# Designing a minibinder for the flagellar protein FlgN

The target is FlgN from Desulfovibrionaceae.

Target sequence: MTTRILENLSRQYQALKVLKFLQQEEFAHLKEFRPQSVGAVEFSIQELMRQIMAERQGARRMMHAINPSAKRLAELAETFGGEWENARTLLEKIDRLEQECAKQAEKSYSLALALFDQSSGYVDFFKKQLTPTRESYGPRGVFAKTKPAPAMLRGAL

Starting binder: MIIFYLVFIFEYLSRRFRKRIPRSQFLSMKNILIKLVKDDDDDDDDSEEEVEEIEEIMQYLLDEYDSA

Computed backbone of the complex, before any changes:
Amino acid sequence: MTTRILENLSRQYQALKVLKFLQQEEFAHLKEFRPQSVGAVEFSIQELMRQIMAERQGARRMMHAINPSAKRLAELAETFGGEWENARTLLEKIDRLEQECAKQAEKSYSLALALFDQSSGYVDFFKKQLTPTRESYGPRGVFAKTKPAPAMLRGAL
Amino acid sequence: MIIFYLVFIFEYLSRRFRKRIPRSQFLSMKNILIKLVKDDDDDDDDSEEEVEEIEEIMQYLLDEYDSA
């Protein structure tokens, strides 16, 4: 039973390494304005996250099969015996990778929000700067009110 | 075009990070995008299908957001 838990933890560790790599690729594609590449990586990320959740549920079930009252694998250290140091090391590596993956996900979230805010603000600002309805710009503000936005977009490009 | 880039970014945020975005912010971003799309279309008859497609995508994403 403890050998199967160690194998499960090893699979979680390997899957998290791949997840970190995929998240780094997602961020790079987002930066480089490659939407099709982002979509492909995102599909792989979602599949991998489902796999990791299934492994965690499996490890939790095996832990409770050994000790129904246990809430953490450290409570099974005596049952692991000499293998406990290997399990503890894997748990530490898993925790570190989870923190690194969370940090990478936060970078992608912040970038996507910034891209949305900057791009929508740029479009709105650009339309206001080029639209004739901008009254405060000259002594003859009345003449500045009248140009339609679509003509502005055709001329600005 | 910048409008379709915004649609892409919004779709990415709603699918990847929907749990992190408060509903009020989600709706605000959706409404901003729809407004920008409609304002761009005033003089172009060919773009009415694009507006409808974008609105359908936005409604699909909102329904998906609410079902989570």
């Amino acid at each position: 039973m403890t050998t199967r838990i160690l194998e499960n933890l090893s699979r979680q560790y390997q899957a998290l390494k791949v997840l970190k790599f995929l998240q780094q690729e997602e961020f790079a594609h987002l930066k480089e304005f490659r939407p099709q590449s982002v979509g492909a990586v995102e599909f792989s990320i979602q599949e991998l996250m489902r796999q990791i959740m299934a492994e965690r549920q499996g490890a939790r079930r095996m832990m409770h099969a050994i000790n129904p009252s246990a809430k953490r694998l450290a409570e099974l250290a005596e049952t692991f015996g000499g293998e406990w140091e290997n399990a503890r090391t894997l748990l530490e590596k898993i925790d570190r990778l989870e923190q690194e993956c969370a940090k990478q996900a936060e970078k992608s979230y912040s970038l996507a929000l910034a891209l949305f805010d900057q791009s929508s603000g740029y479009v709105d600002f650009f339309k206001k700067q080029l639209t004739p309805t901008r009254e405060s710009y000259g002594p003859r503000g009345v003449f500045a009110k009248t140009k339609p936005a679509p003509a502005m977009l055709r001329g600005a490009l | 075009m910048i409008i379709f880039y915004l649609v892409f970014i919004f779709e990415y945020l709603s699918r990847r990070f929907r749990k992190r975005i408060p509903r009020s912010q989600f709706l605000s971003m959706k409404n901003i995008l729809i407004k920008l799309v409609k304002d761009d279309d005033d003089d172009d008859d060919d773009s009415e299908e694009e507006v409808e497609e974008i609105e359908e995508i936005m409604q699909y994403l909102l329904d998906e957001y609410d079902s989570a």

All structures and binding outcomes here are computed predictions, not measurements.

## Phe17→Tyr

Problem: Does adding a hydroxyl to Phe17, in the binder's first helix, alter predicted binding?

Solution: The prediction is essentially unchanged. Phe17 lies against the target's Ala105, Ser108 and Tyr109. Tyrosine gives up the Ser108 contact but hydrogen-bonds to the backbone of Ala105, and the binder's Leu36 and Asp39 reach target Lys127. These additions bring no net benefit, so the starting design remains the current lead.

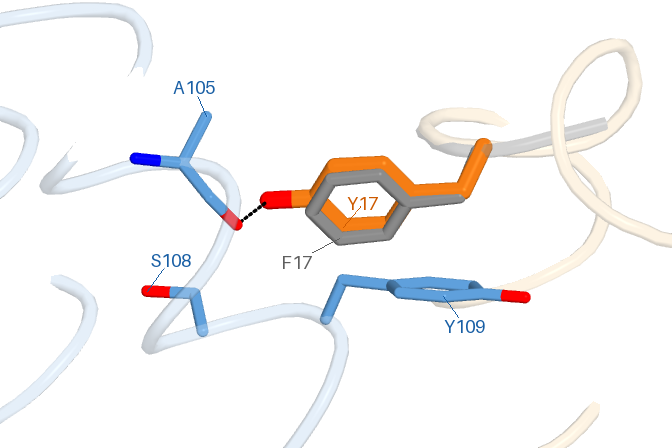
Phe17→Tyr beside target Ala105, Ser108 and Tyr109, with the old side chain gray, the new one orange and target residues blue. Here and below, any dashes link polar atoms that lie close in one sampled model; only those that persist from model to model count as bonds in the text.

## Phe8→Trp, Leu13→Phe, Arg20→Lys and Asp43→Pro

Problem: How do three changes in the first helix fare alongside a proline in a loop?

Solution: This variant comes out far behind in the prediction and is dropped. In the current lead, Phe8 touches target Leu30, Pro35 and Val38, Leu13 touches Tyr109, Ala112 and Leu113, and Arg20 forms a salt bridge with Glu106. Asp43 has no steady partner. Larger rings might crowd the interface, but the variant has no reliable placement, and no single change can be blamed.

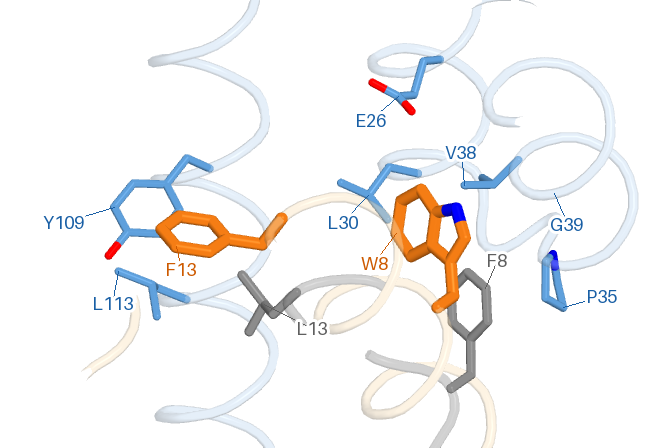
Phe8→Trp and Leu13→Phe near target Leu30, Pro35, Val38, Tyr109 and Leu113.

## Phe17→Leu and Asp43→Asn

Problem: What happens when the binder gives up an aromatic ring and a loop charge?

Solution: The pair is predicted to weaken binding greatly, and the current lead stays. No dependable bound arrangement emerges. Since Asp43 makes no lasting contact, the likelier cause is that leucine cannot cover target Ala105, Ser108 and Tyr109 as a broad ring does, though the changes are not tested separately.

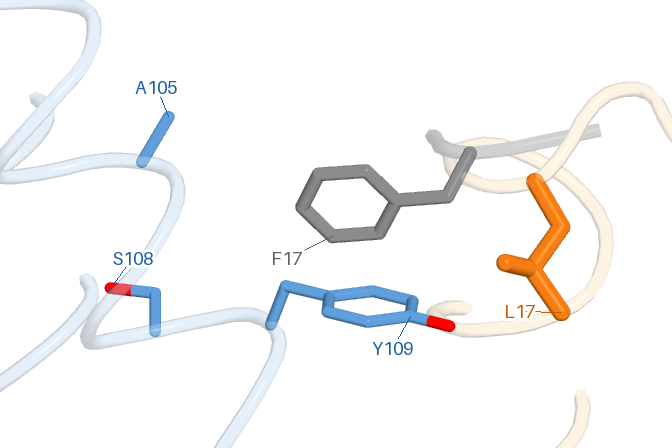
Phe17→Leu beside target Ala105, Ser108 and Tyr109.

## Arg16→Lys

Problem: Can lysine stand in for this arginine in the binder's first helix?

Solution: The two come out level in the prediction, so arginine stays. Both form salt bridges with target Glu26 and Glu42, suggesting that either positive group suits this acidic spot. The binder shifts: its Tyr5 gains a hydrogen bond to the backbone of target Leu30, while its Phe17 leaves Ala105 and Ser108.

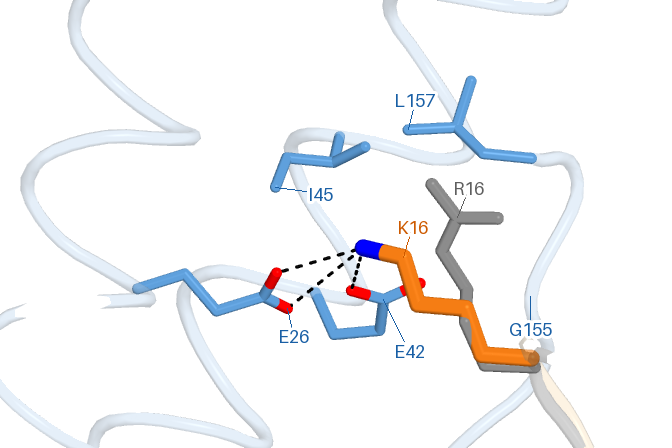
Arg16→Lys near target Glu26, Glu42 and Ile45.

## Leu6→Ile and Ile21→Leu

Problem: What follows from swapping these isomers in the binder's first helix and the loop after it?

Solution: The variant is predicted to bind more tightly and becomes the current lead. Ile6 keeps leucine's contacts with target Phe116 and Ser119 but loses Ser120. Leu21 grazes target Leu113 as well as Tyr109, and the binder's Ile3 now meets Val123. A better nonpolar fit is plausible, although neither change can claim the credit alone.

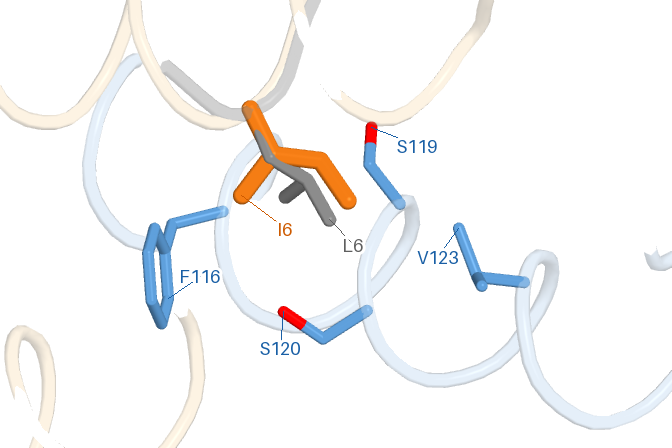
Leu6→Ile among target Phe116, Ser119, Ser120 and Val123.

## Phe8→Trp, Leu13→Ile, Lys35→Arg and Asp40→Asn

Problem: How does the binder respond to two changes in each of its first two helices?

Solution: Together they are predicted to strengthen binding, and all four carry forward. Trp8 retains phenylalanine's contacts with target Leu30, Pro35 and Val38, though not Val142. Ile13 stays on Ala112 and Leu113 but leaves Tyr109. Arg35 forms a salt bridge with target Asp124 that lysine did not, while Asn40 only brushes Lys127, which aspartate rested against.

As the binder shifts, its Arg15 replaces Arg16 in the salt bridge to target Glu42. The new charge pairs may help, but individual contributions are unresolved. Trp8 is evidently tolerated, so it is unlikely to explain the earlier setback by itself.

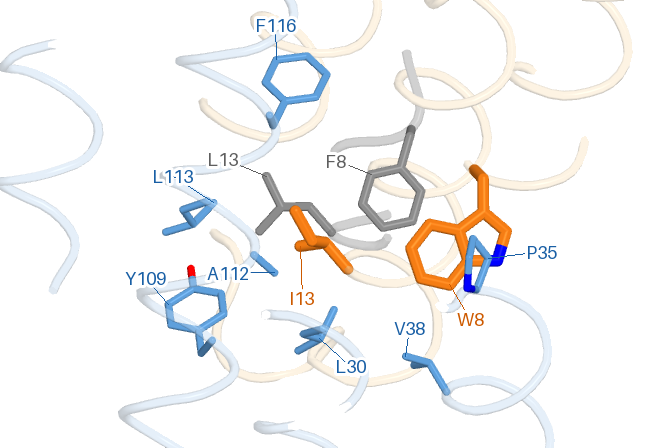
Phe8→Trp and Leu13→Ile near target Leu30, Pro35, Val38, Ala112 and Leu113.

## Ile9→Leu

Problem: Does side-chain branching matter at position 9 of the binder's first helix?

Solution: Predicted binding hardly moves, and Ile9 is retained. Both isomers nestle against target Leu115 and Phe116, so this greasy patch appears to accept either shape. A new salt bridge between binder Asp39 and target Lys127 brings no evident advantage.

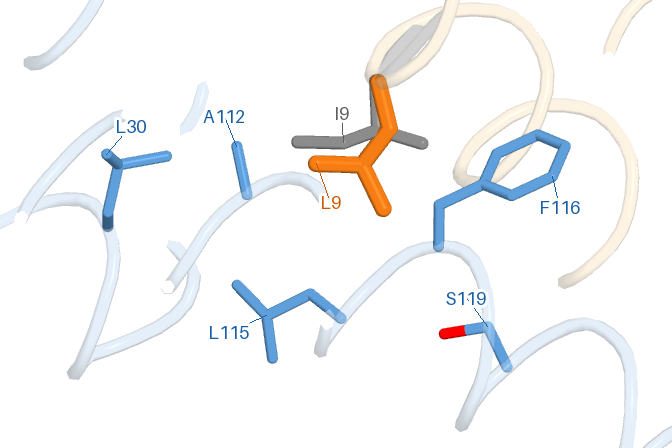
Ile9→Leu near target Ala112, Leu115 and Phe116.

## Tyr12→Ile

Problem: What is the effect of a smaller, purely nonpolar residue midway along the binder's first helix?

Solution: The variant is predicted to bind much more weakly and is set aside. Tyr12 hydrogen-bonds to target Glu26 while touching Leu30, Val38, Glu42 and Ala112. With isoleucine, the model cannot place the binder with confidence. This isolated change suggests that the site needs tyrosine's ring, its hydroxyl or both.

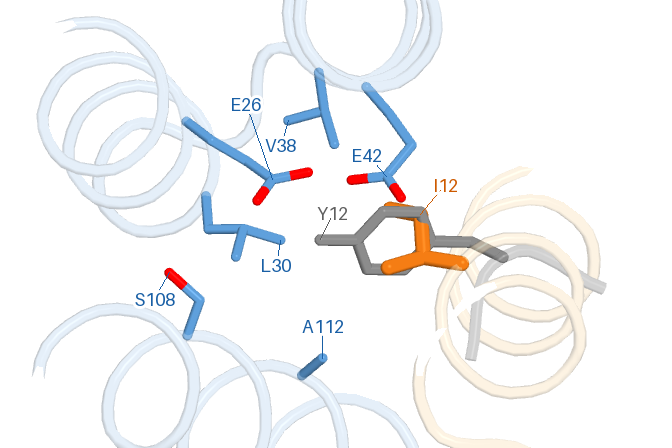
Tyr12→Ile among target Glu26, Leu30, Val38, Glu42 and Ala112.

## Tyr12→Lys and Arg35→Lys

Problem: How does the binder fare with lysine at both positions?

Solution: It falls far behind in the prediction, so the current lead stands. No convincing complex is found. Lysine could in principle pair with target Glu26, but its slender chain is probably a poor substitute for a ring against Leu30, Val38 and Ala112. Replacing Arg35 may also cost the salt bridge to target Asp124, although the isoleucine variant shows that losing Tyr12 can be enough.

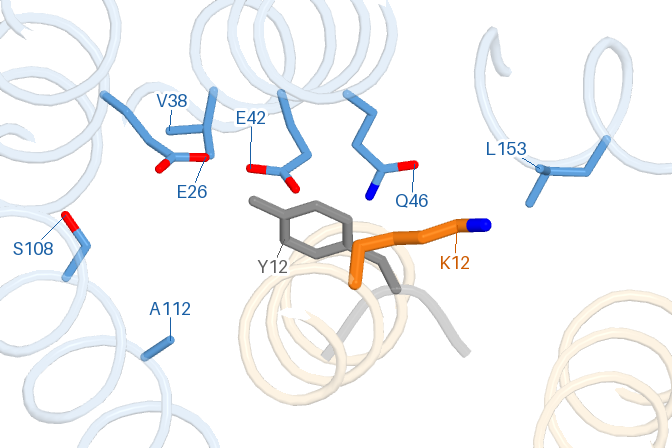
Tyr12→Lys near target Glu26, Val38, Glu42 and Ala112.

## Ile32→Lys

Problem: What does a positive charge do in place of this nonpolar residue in the binder's second helix?

Solution: Lysine comes out ahead in the prediction, making this variant the current lead. Ile32 touches target Phe116, whereas Lys32 lies against Ser120, where a flexible chain with a polar tip may be more at home. The binder also moves, losing the salt bridges from its Arg15 to target Glu42 and from its Arg35 to Asp124. The contacts therefore do not fully explain the gain, and those bridges appear dispensable.

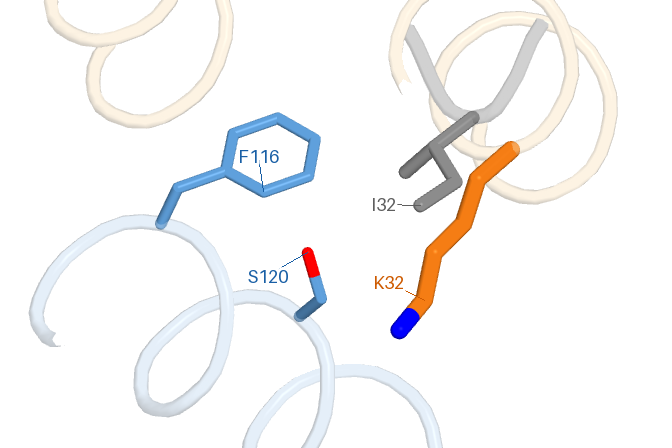
Ile32→Lys beside target Phe116 and Ser120.

## Met1→Ile, Phe4→Leu, Leu6's successor Ile6→His, and Lys19→His

Problem: What results from changing the binder's first residue and three positions in its first helix?

Solution: Binding is predicted to weaken sharply, and none of the changes is kept. His6 hydrogen-bonds to the backbone of target Phe116 but loses isoleucine's contact with Ser119. Ile1 settles on Phe126, where methionine only skimmed Glu135. Leu4 and His19 make glancing contacts at previously unengaged positions.

The binder shifts, and its Tyr5 moves from target Ser119 to Leu115 while its Lys32 and Leu36 leave Ser120. Polar histidine may unsettle the packing around Phe116, but the other changes could share the blame.

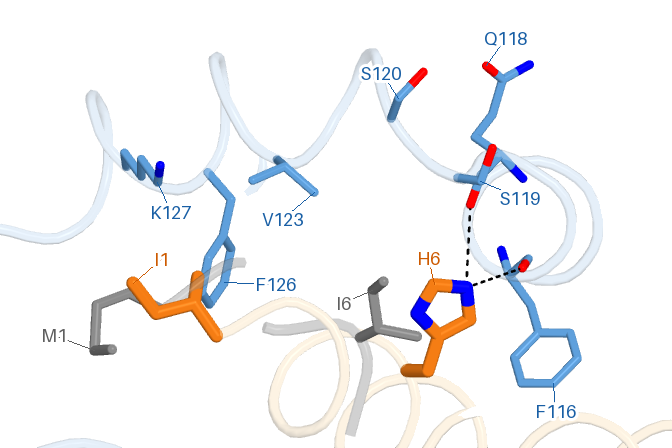
Ile6→His and Met1→Ile near target Phe116, Ser119, Val123 and Phe126.

## Ile9→Leu and Asp39→Glu

Problem: Does leucine at position 9 behave differently alongside a longer acidic residue in the binder's second helix?

Solution: The prediction is about the same, leaving the current lead in place. Leu9 again keeps target Leu115 and Phe116. Asp39 just reaches target Lys127, whereas Glu39 sits near the like-charged Asp124. In the shifted complex, binder Arg35 regains its salt bridge to Asp124, so attraction and repulsion may offset each other.

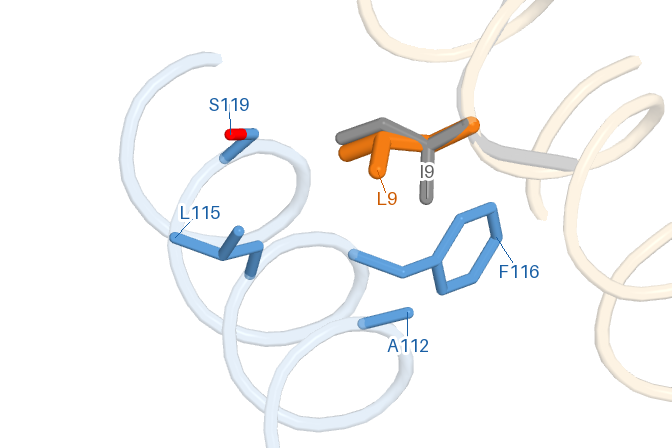
Ile9→Leu beside target Ala112, Leu115, Phe116 and Ser119.

## Ile57→Val and Glu64→Asp

Problem: What comes of shortening two side chains in the binder's third helix?

Solution: This variant is predicted to bind more weakly and is not adopted. Neither position steadily touches the target before or after. The binder shifts and its Arg15 regains a salt bridge to target Glu42, so the contacts do not account for the decline. Valine and aspartate favor helices less than the residues they replace, which might affect the binder's own fold.

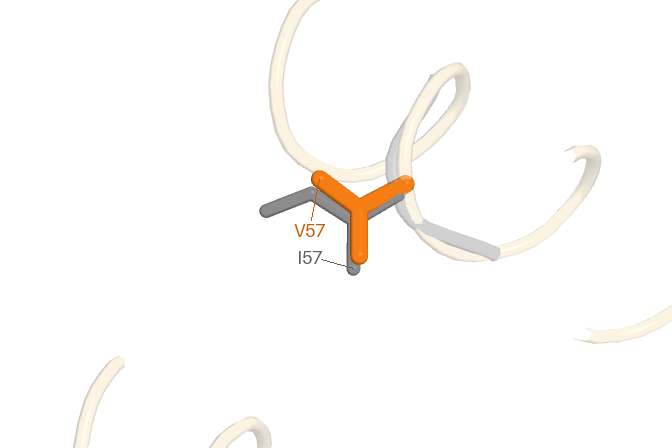
Ile57→Val, with no target residue close enough to be drawn.

## Phe4→Leu and Phe10→Tyr

Problem: What happens when one phenylalanine in the binder's first helix becomes aliphatic and another gains a hydroxyl?

Solution: The prediction puts this variant far behind, with no trustworthy bound position, and both phenylalanines stay. Phe10 rests on target Phe116, while Phe4 has no steady partner. A hydroxyl may be unwelcome in that nonpolar contact. However, Leu4 also appears in an earlier variant that fares badly, so it remains a suspect.

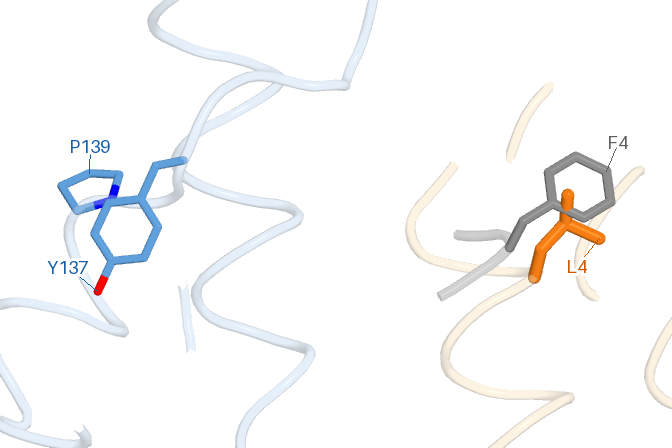
Phe4→Leu near target Tyr137 and Pro139.

## Arg15→Leu and Glu64→Arg

Problem: How does removing a charge from the binder's first helix combine with reversing one in its third?

Solution: The combination is predicted to weaken binding and is discarded. Neither original residue holds a steady contact in the current lead. Leu15 merely grazes target Leu157, and Arg64 finds no partner. The binder shifts, bringing its Arg16 into a salt bridge with target Glu42 and its Asp39 against Lys127. These contacts offer no clear reason for the loss.

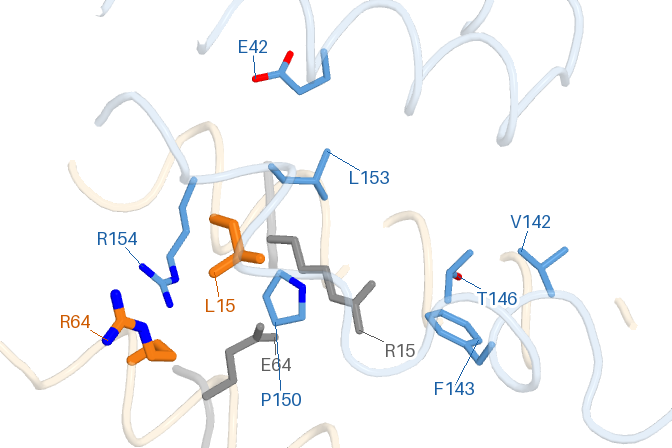
Arg15→Leu and Glu64→Arg, shown with target residues including Glu42, Val142, Phe143 and Leu153.

## Ile3→Tyr, Arg15→Leu, Met29→Ile and Glu64→His

Problem: What is the effect of changes spread across all three binder helices?

Solution: Much weaker binding is predicted, so the current lead is unchanged. The variant has no well-defined placement. Ile3 normally touches target Val123, and Met29 spans Leu113 and Phe116, while positions 15 and 64 lack steady contacts. Tyrosine may be too bulky, or isoleucine too short to match methionine's reach, but the causes cannot be separated.

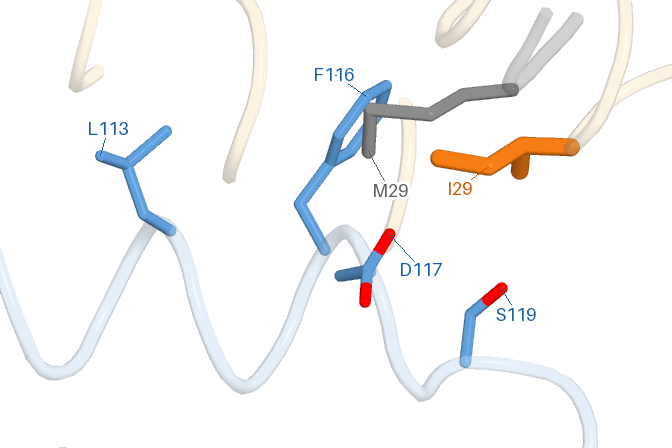
Met29→Ile near target Leu113, Phe116, Asp117 and Ser119.

## Ile2→Ala, Ile13→Met, Phe17→Tyr and Glu64→Leu

Problem: How do three changes in the binder's first helix fare with a leucine in its third?

Solution: The variant comes out far behind in the prediction, without a credible complex, and is not kept. Alanine would shorten Ile2's reach toward target Val123, and methionine would reshape Ile13's fit against Ala112 and Leu113. Tyr17, facing Ala105 and Tyr109, is neutral alone in the starting design, making it a less likely cause. Position 64 has no steady contact in the current lead, yet an indirect effect remains possible.

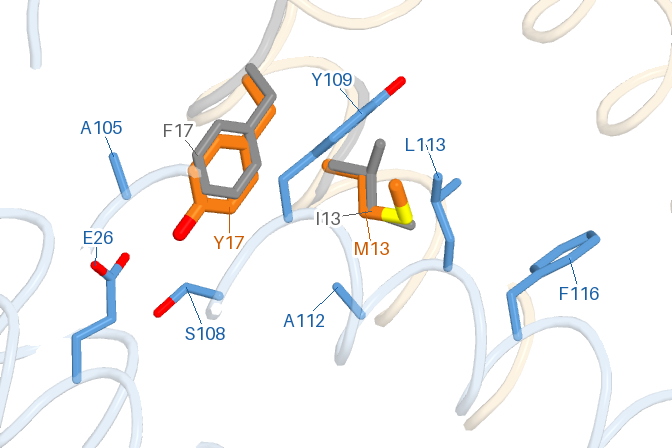
Phe17→Tyr and Ile13→Met near target Ala105, Ser108, Tyr109, Ala112 and Leu113.

## The resulting design

The best design carries Leu6→Ile, Phe8→Trp, Leu13→Ile, Ile21→Leu, Ile32→Lys, Lys35→Arg and Asp40→Asn. It is predicted to bind far more tightly than the starting binder, and its interface is modelled with confidence.

Final sequence: MIIFYIVWIFEYISRRFRKRLPRSQFLSMKNKLIRLVKDNDDDDDDSEEEVEEIEEIMQYLLDEYDSA

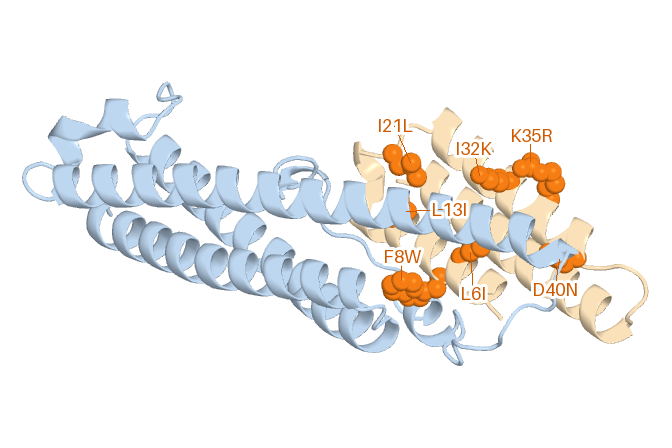
The final complex, with the target pale blue, the binder pale orange and side chains that differ from the start as orange spheres.

## What FlgN wants from a binder

The predictions favor a largely nonpolar first helix laid along the target's helices. Binder Tyr12 has the clearest support, combining packing on target Leu30, Val38 and Ala112 with a hydrogen bond to Glu26. Aromatic residues also suit binder position 5 against target Phe33, position 8 against Pro35 and Val38, position 10 against Phe116, and position 17 against Ala105 and Tyr109. Isoleucine or leucine suits positions 6, 9 and 13, which cover the target from Ala112 to Ser119, while Ile2 and Ile3 meet Val123.

Positive residues complement the target's acids: arginine or lysine at binder position 16 near Glu26, and Arg20 near Glu106. In the second helix, the predictions favor lysine over isoleucine at position 32 beside target Ser120, supported by nonpolar Met29 and Leu36.

They argue most firmly against replacing Tyr12 with a non-aromatic residue. Evidence from combined changes also cautions against leucine at 4 or 17, histidine at 6, tyrosine at 10, and phenylalanine or methionine at 13. Extra salt bridges do not reliably improve predicted binding, and positions away from the interface should not be assumed free to vary.